The starting design is a 70-residue minibinder that lays its second and third helices against the target, the diversity-generating retroelement protein Avd.

Target: MRKRTKDYRPRSPLFVKTYDFLLWLIPLTLKFPKSQRFLLAERLSKIALDFYDLILDAVMSPEHQAERLDEADRLLTKMRLYIRLSYDLKCIGQGQFEHAARRVDEIGRLIGGWKRKRASEKRKQERQATTGQR

Starting binder: NEEEKKLLEKLIKKMDEIERKLKAGEITADEARRRLVKVFFEFPSDDEEIKEKFKEKFQKVLNVILKALE

In silico complex, binder last:
Amino acid sequence: MRKRTKDYRPRSPLFVKTYDFLLWLIPLTLKFPKSQRFLLAERLSKIALDFYDLILDAVMSPEHQAERLDEADRLLTKMRLYIRLSYDLKCIGQGQFEHAARRVDEIGRLIGGWKRKRASEKRKQERQATTGQR
Amino acid sequence: NEEEKKLLEKLIKKMDEIERKLKAGEITADEARRRLVKVFFEFPSDDEEIKEKFKEKFQKVLNVILKALE
Repeated sequence: MRKRTKDYRPRSPLFVKTYDFLLWLIPLTLKFPKSQRFLLAERLSKIALDFYDLILDAVMSPEHQAERLDEADRLLTKMRLYIRLSYDLKCIGQGQFEHAARRVDEIGRLIGGWKRKRASEKRKQERQATTGQR
Repeated sequence: NEEEKKLLEKLIKKMDEIERKLKAGEITADEARRRLVKVFFEFPSDDEEIKEKFKEKFQKVLNVILKALE
């Protein structure tokens, strides 16, 4: 694997940071108070796991990648809501809320970078196709 | 008991109003969330039938908030 392509590809850091975030988040939801668990814990965990599945699908299926990244952004919006609700309903503390918010914002920036790289690569392909031989 | 059932009815009406106003564009999704949290803390907690009815409506309003955020 060439070092330049790995070092500059946002998908590799996206996968690592998302997996690490799941390892932190899922056990935390299992500690939510019993009364809030049915309202929040199961749904937050599912949203996070579905997000992970979407980024895997985006890597594995280039043909559907743009659609998967848009769906991933929508799941991040839902994840932010459930994280805030977890704080509002006193399932997590302020430090945990701030940590989760920073992690989701970072992951969101990596999704944005991936989308920009796709757009740039598409423009290069279109330019080469229209110019023919240089 | 009947006192808790009357409180549940009052809270369901509050949640219906939140849902209506959000769908009508009269409040934002963030404001709807804040009002929904306030209703949660007014809820009596111990009867399982009453808890289940509250959770059903609470989740319905939350789904409308999520749709508004799309």

From helix 2, the binder's R33 forms a salt bridge with the target's D88, while V37, F40 and F41 gather around the target's L89. From helix 3, K55 and F58 cover the target's loop residue L39, and L62, I65, L66 and L69 lie along the target helix bearing L81 and Y82. All structures and outcomes here are computed, and none is measured in an assay. Every swap is in the binder, and each mutant is compared with the parent, the best design so far.

## Mutant 1

Is R33->Y predicted to be good or bad for binding? Neither, so the parent stays. Arginine pairs with the target's D88 but also sits near the like-charged R84. Tyrosine still lies against the target's L81, R84 and L85, and trades the salt bridge for a hydrogen bond to D88. Shedding the repulsion may offset losing the charge pair.

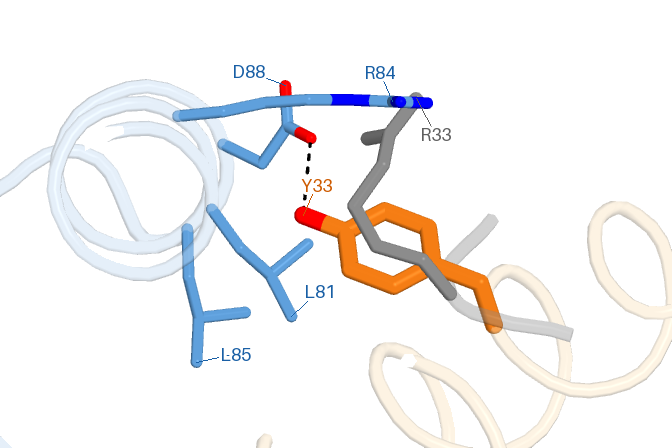
R33->Y beside the target's L81, R84, L85 and D88, with the old side chain gray, the new one orange and target residues blue. Only one of the repeated predictions is pictured each time, with dashes for its possible hydrogen bonds; some don't hold up in repeat predictions, and the text doesn't count them.

## Mutant 2

With R33->M, F41->K and Q59->F, does the modelled binder hold on as well as before? No, it holds less well, and the swaps are dropped. Methionine cannot pair with the target's D88, lysine replaces a ring resting on the target's L89, and phenylalanine cannot repeat glutamine's hydrogen bond to the target's Y82. No reliable pose emerges, and the blame cannot be divided.

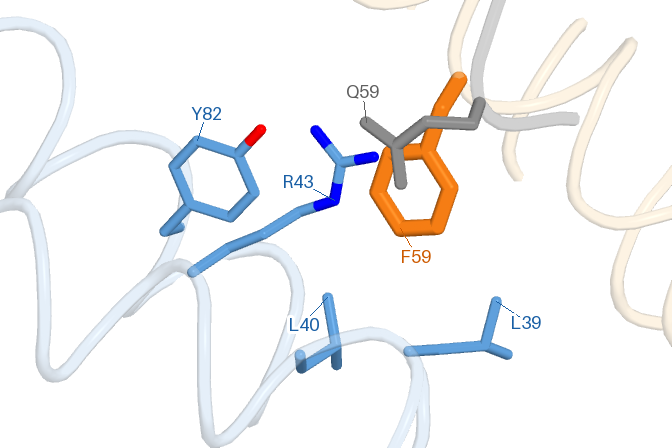
Q59->F with the target's L39, L40, R43 and Y82.

## Mutant 3

Is the R33->N mutant expected to bind more tightly or more loosely than the parent? More loosely, and it is set aside. Its placement on the target is uncertain, so there are no new contacts to read. Asparagine is probably too short to span the target's L81 and L85 and reach D88, as arginine and tyrosine do.

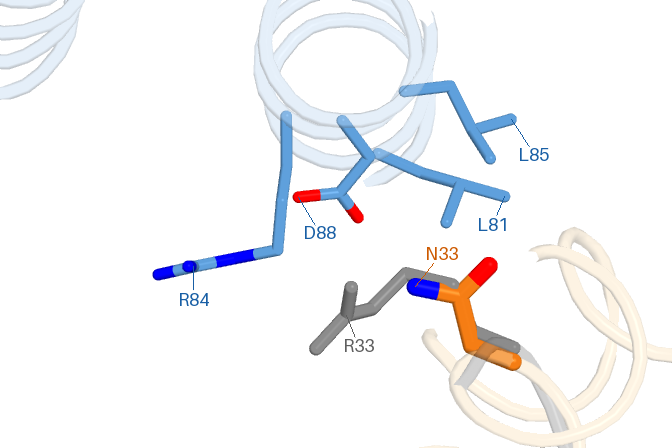
R33->N, laid onto the parent's pose, with the target's L81, R84, L85 and D88.

## Mutant 4

Does L62->V help or harm predicted binding? It helps greatly, and this mutant becomes the parent. Leucine in helix 3 touches the target's Y82 and L85, whereas valine keeps Y82 and lets go of L85. A lost contact hardly explains so large a gain, but the smaller side chain may let the helix settle more comfortably against the target.

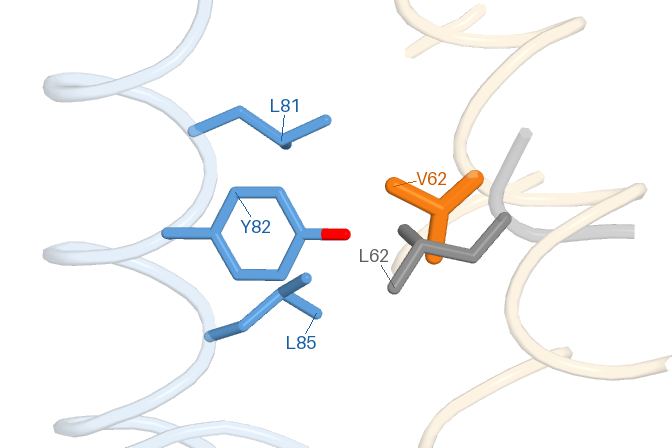
L62->V with the target's L81, Y82 and L85.

## Mutant 5

Is the grip expected to survive P44->K, Q59->T and N63->D? Yes, and it improves, so all three carry forward. Loop position 44 makes no lasting contact with either side chain. In this parent, Q59 only grazes the target's L39 and R43, while threonine rests against R43. N63 has no stable partner, while aspartate forms a salt bridge with the target's K78. An acid plausibly suits this basic patch, though no swap is tested alone.

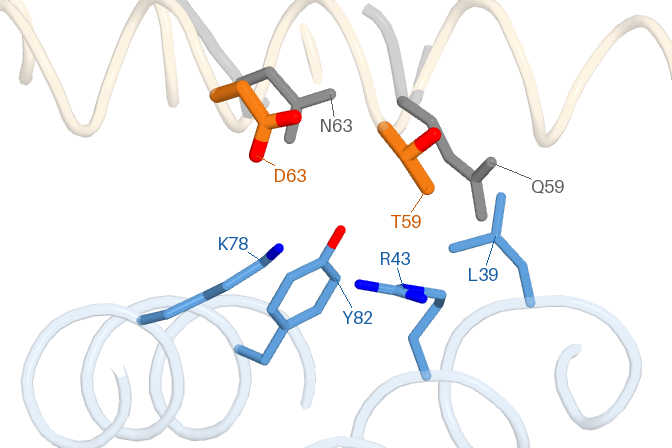
Q59->T and N63->D with the target's L39, R43, K78 and Y82.

## Mutant 6

On this new parent, does R33->Y make computed binding tighter or looser? Much looser, so arginine stays. Tyrosine again gives up the salt bridge for a hydrogen bond to the target's D88, and it also bonds to the backbone of L85. The binder's V37 loses the target's D88, and its I65 loses L81. Those same losses accompany the neutral result of mutant 1, so they do not explain the drop. A swap's effect can depend on the design around it.

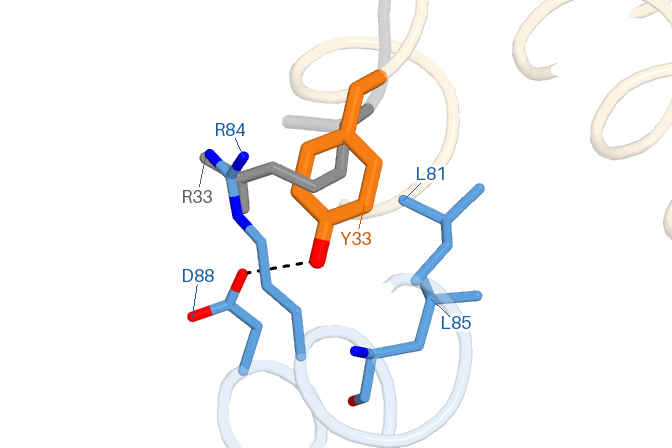
R33->Y with the target's L81, R84, L85 and D88.

## Mutant 7

Is K51->L good or bad for modelled binding? Very bad, and it is discarded. Both side chains touch the target's F38, and leucine might seem the natural partner for a ring. Yet the binder's F43 and F54 lose their hold on F38, and its V62 leaves the target's L81. Although the binder's D63 gains a salt bridge to the target's R43, the branched leucine appears to unsettle packing that flexible lysine permits.

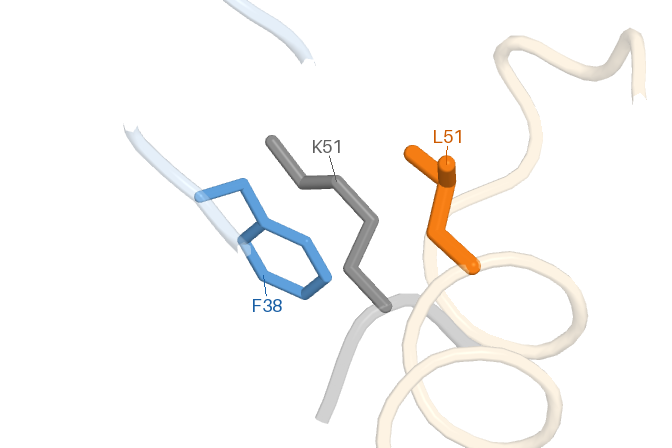
K51->L with the target's F38.

## Mutant 8

Given V37->Y, F54->M and T59->I, should the binder still hold its target as well? No, the predicted hold is far weaker, and the parent stands. In the parent, V37 fits against the target's D88 and L89, F54 against F38 and L39, and T59 against R43. The mutant has no dependable pose. Crowding at 37, a missing ring at 54 or a lost hydroxyl at 59 could each contribute.

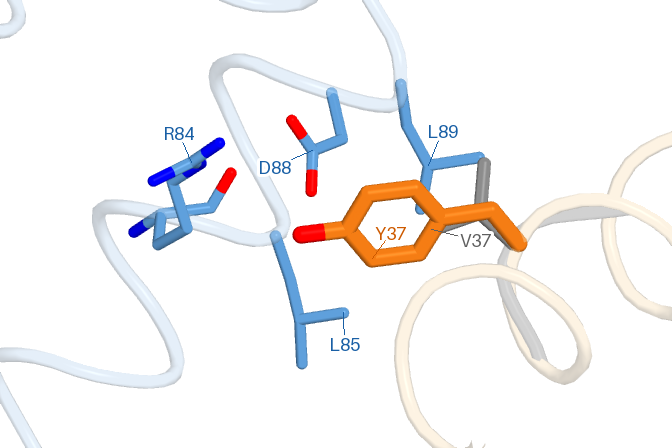
V37->Y, laid onto the parent's pose, with the target's R84, L85, D88 and L89.

## Mutant 9

Do F43->M, K55->M and V62->M tighten or loosen predicted binding? They loosen it sharply, and none is kept. The swaps remove a ring from beside the target's F38, erase lysine's salt bridge to the target's E42, and lengthen the side chain facing the target's L81 and Y82. Bulk at 62 may undo the benefit of valine, but with all three changed and no trustworthy pose, the cause stays open.

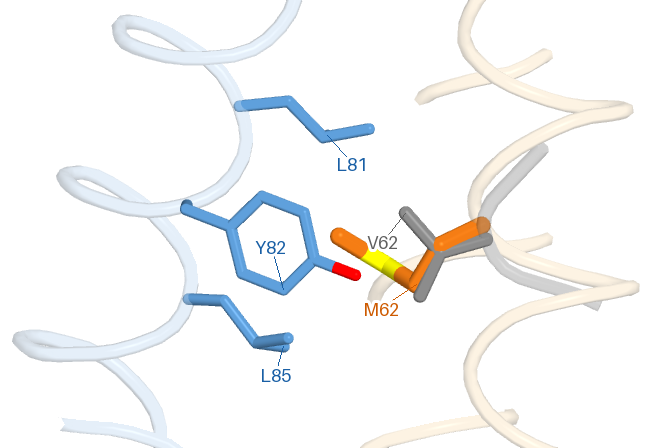
V62->M with the target's L81, Y82 and L85.

## Mutant 10

Is F40->L expected to be good or bad for binding? Very bad, so phenylalanine remains. This helix 2 ring touches the target's Q36, F38, L39, L40 and L89, linking the loop region to the helix that carries L89. With leucine, the binder cannot be placed convincingly. A smaller hydrophobic side chain probably cannot fill the space that the broad ring occupies.

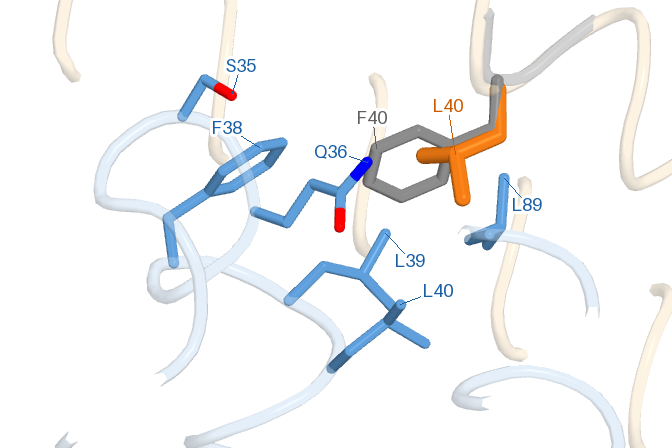
F40->L, laid onto the parent's pose, with the target's S35, Q36, F38, L39, L40 and L89.

## Mutant 11

Does the F41->K mutant hold on as well as its parent in the prediction? Yes, and even better, making it the new parent. Lysine touches the target's L89 just as phenylalanine does, presumably through its hydrocarbon stem, with its charge free to face water. The binder's R33 also gains the target's L81, and its F58 gains L85, suggesting a small resettling. The same swap is part of mutant 2, a reminder that a losing combination can contain a useful change.

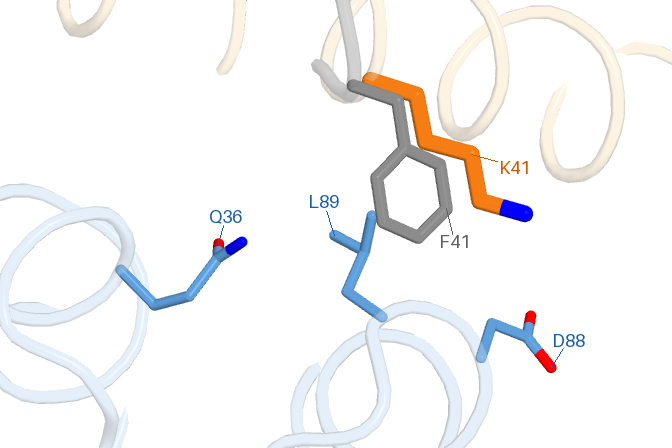
F41->K with the target's Q36, D88 and L89.

## Mutant 12

Is binding computed to be tighter or looser with F54->Q? Far looser, and the swap is rejected. Phenylalanine lies against the target's F38 and L39, while polar glutamine finds no lasting partner. The binder's F40 also loses the target's Q36 and F38, and its V37 loses L89. New contacts, including a hydrogen bond from the binder's K41 to the target's D88 backbone, do not compensate. The ring likely helps hold the whole hydrophobic cluster together.

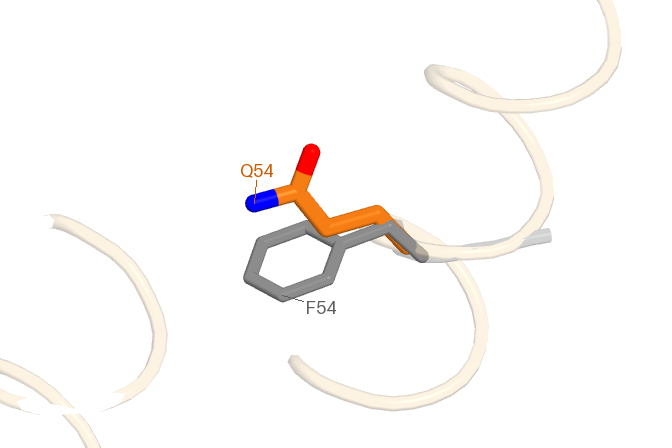
F54->Q, with the old binder laid onto the new pose and no target residue near enough to draw.

## Mutant 13

Taken together, are R33->Q, F54->E and K55->L good or bad for predicted binding? Very bad, so the parent is unchanged. Glutamine and leucine cannot keep the salt bridges to the target's D88 and E42, and leucine cannot repeat lysine's hydrogen bond to the target's F38 backbone. Glutamate replaces the ring beside the target's F38 and L39 with a charge. No credible pose results. Mutant 12 suggests that losing that ring could suffice, but these swaps are not separated.

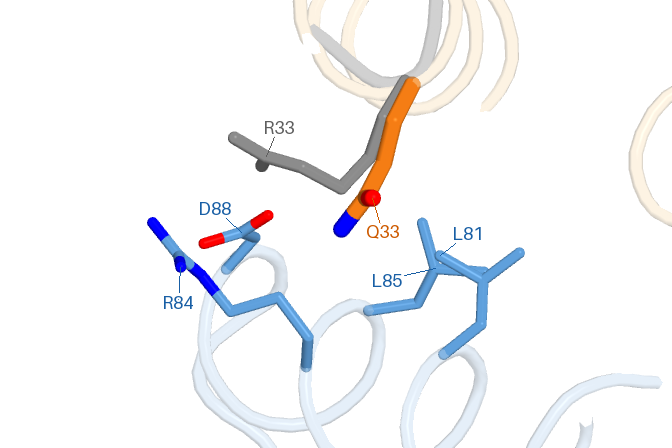
R33->Q, laid onto the parent's pose, with the target's L81, R84, L85 and D88.

## Mutant 14

After E56->K, is the binder expected to hold on as well as before? Yes, about as well, and the parent is retained. Neither side chain at this helix 3 position makes steady contact with the target, which is probably why reversing the charge matters so little.

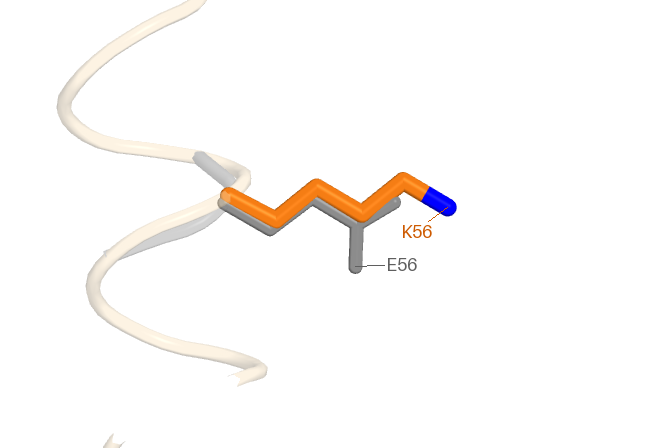
E56->K, with no target residue near enough to draw.

## Mutant 15

Do R33->Y, K38->E and E56->K give tighter or looser modelled binding? Neither; it is about the same, and they are not adopted. Binder positions 38 and 56 stay clear of the target. Tyrosine replaces the salt bridge with hydrogen bonds to the target's D88 and the backbone of R84 and L85. Meanwhile the binder's V37 loses the target's D88 and L89, and its F40 loses F38. These gains and losses may roughly cancel.

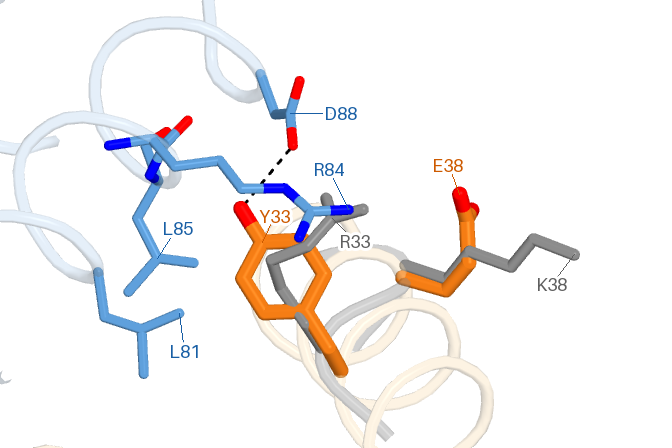
R33->Y and K38->E with the target's L81, R84, L85 and D88.

## Mutant 16

Is L66->M good or bad for computed binding? Neither, so leucine stays. Near the end of helix 3, leucine touches the target's T77, K78 and L81, and methionine keeps T77 and K78 while releasing L81. This spot seems to tolerate either hydrophobic shape.

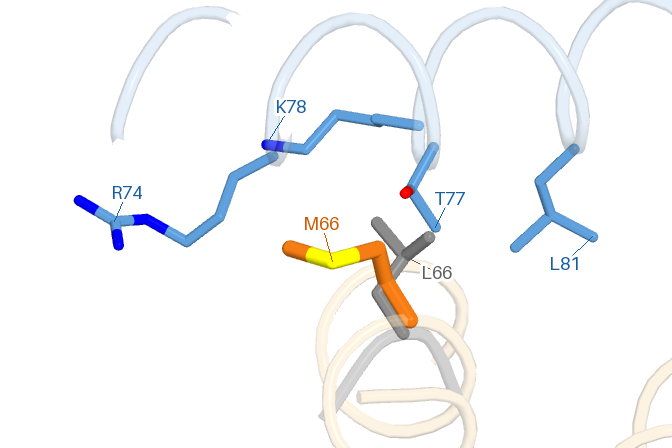
L66->M with the target's R74, T77, K78 and L81.

## What the target wants

The best design overall is mutant 11, carrying F41->K, P44->K, Q59->T, L62->V and N63->D. Its modelled interface is confident, and it is predicted to bind far better than the start.

Final binder: NEEEKKLLEKLIKKMDEIERKLKAGEITADEARRRLVKVFKEFKSDDEEIKEKFKEKFTKVVDVILKALE

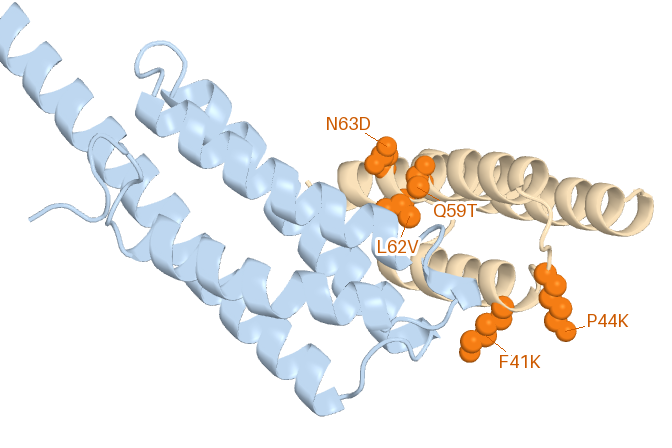
The whole final complex, with the target pale blue, the binder pale orange and the side chains that differ from the start as orange spheres.

The predictions favor an aromatic cluster around the target's F38 and L39. The binder's F40 and F54 each suffer badly from the single swaps tried, and its F43 and F58 complete the cluster. Flexible lysines border it: K51 does much better than leucine, and K55 pairs with the target's E42. Against the target's L89, V37 provides a compact contact, and lysine is preferred to a ring at 41.

Along the target's L81 and Y82, the predictions favor a small hydrophobic residue at 62, supported by I65 and by leucine or methionine at 66. The binder's T59 and D63, adopted together with K44, meet the target's R43 and K78. Position 33 appears to need a long side chain that can bond to the target's D88, with arginine more dependable than tyrosine. The changes to avoid are shrinking 33 or 40, making 54 polar, placing leucine at 51 and restoring bulk at 62.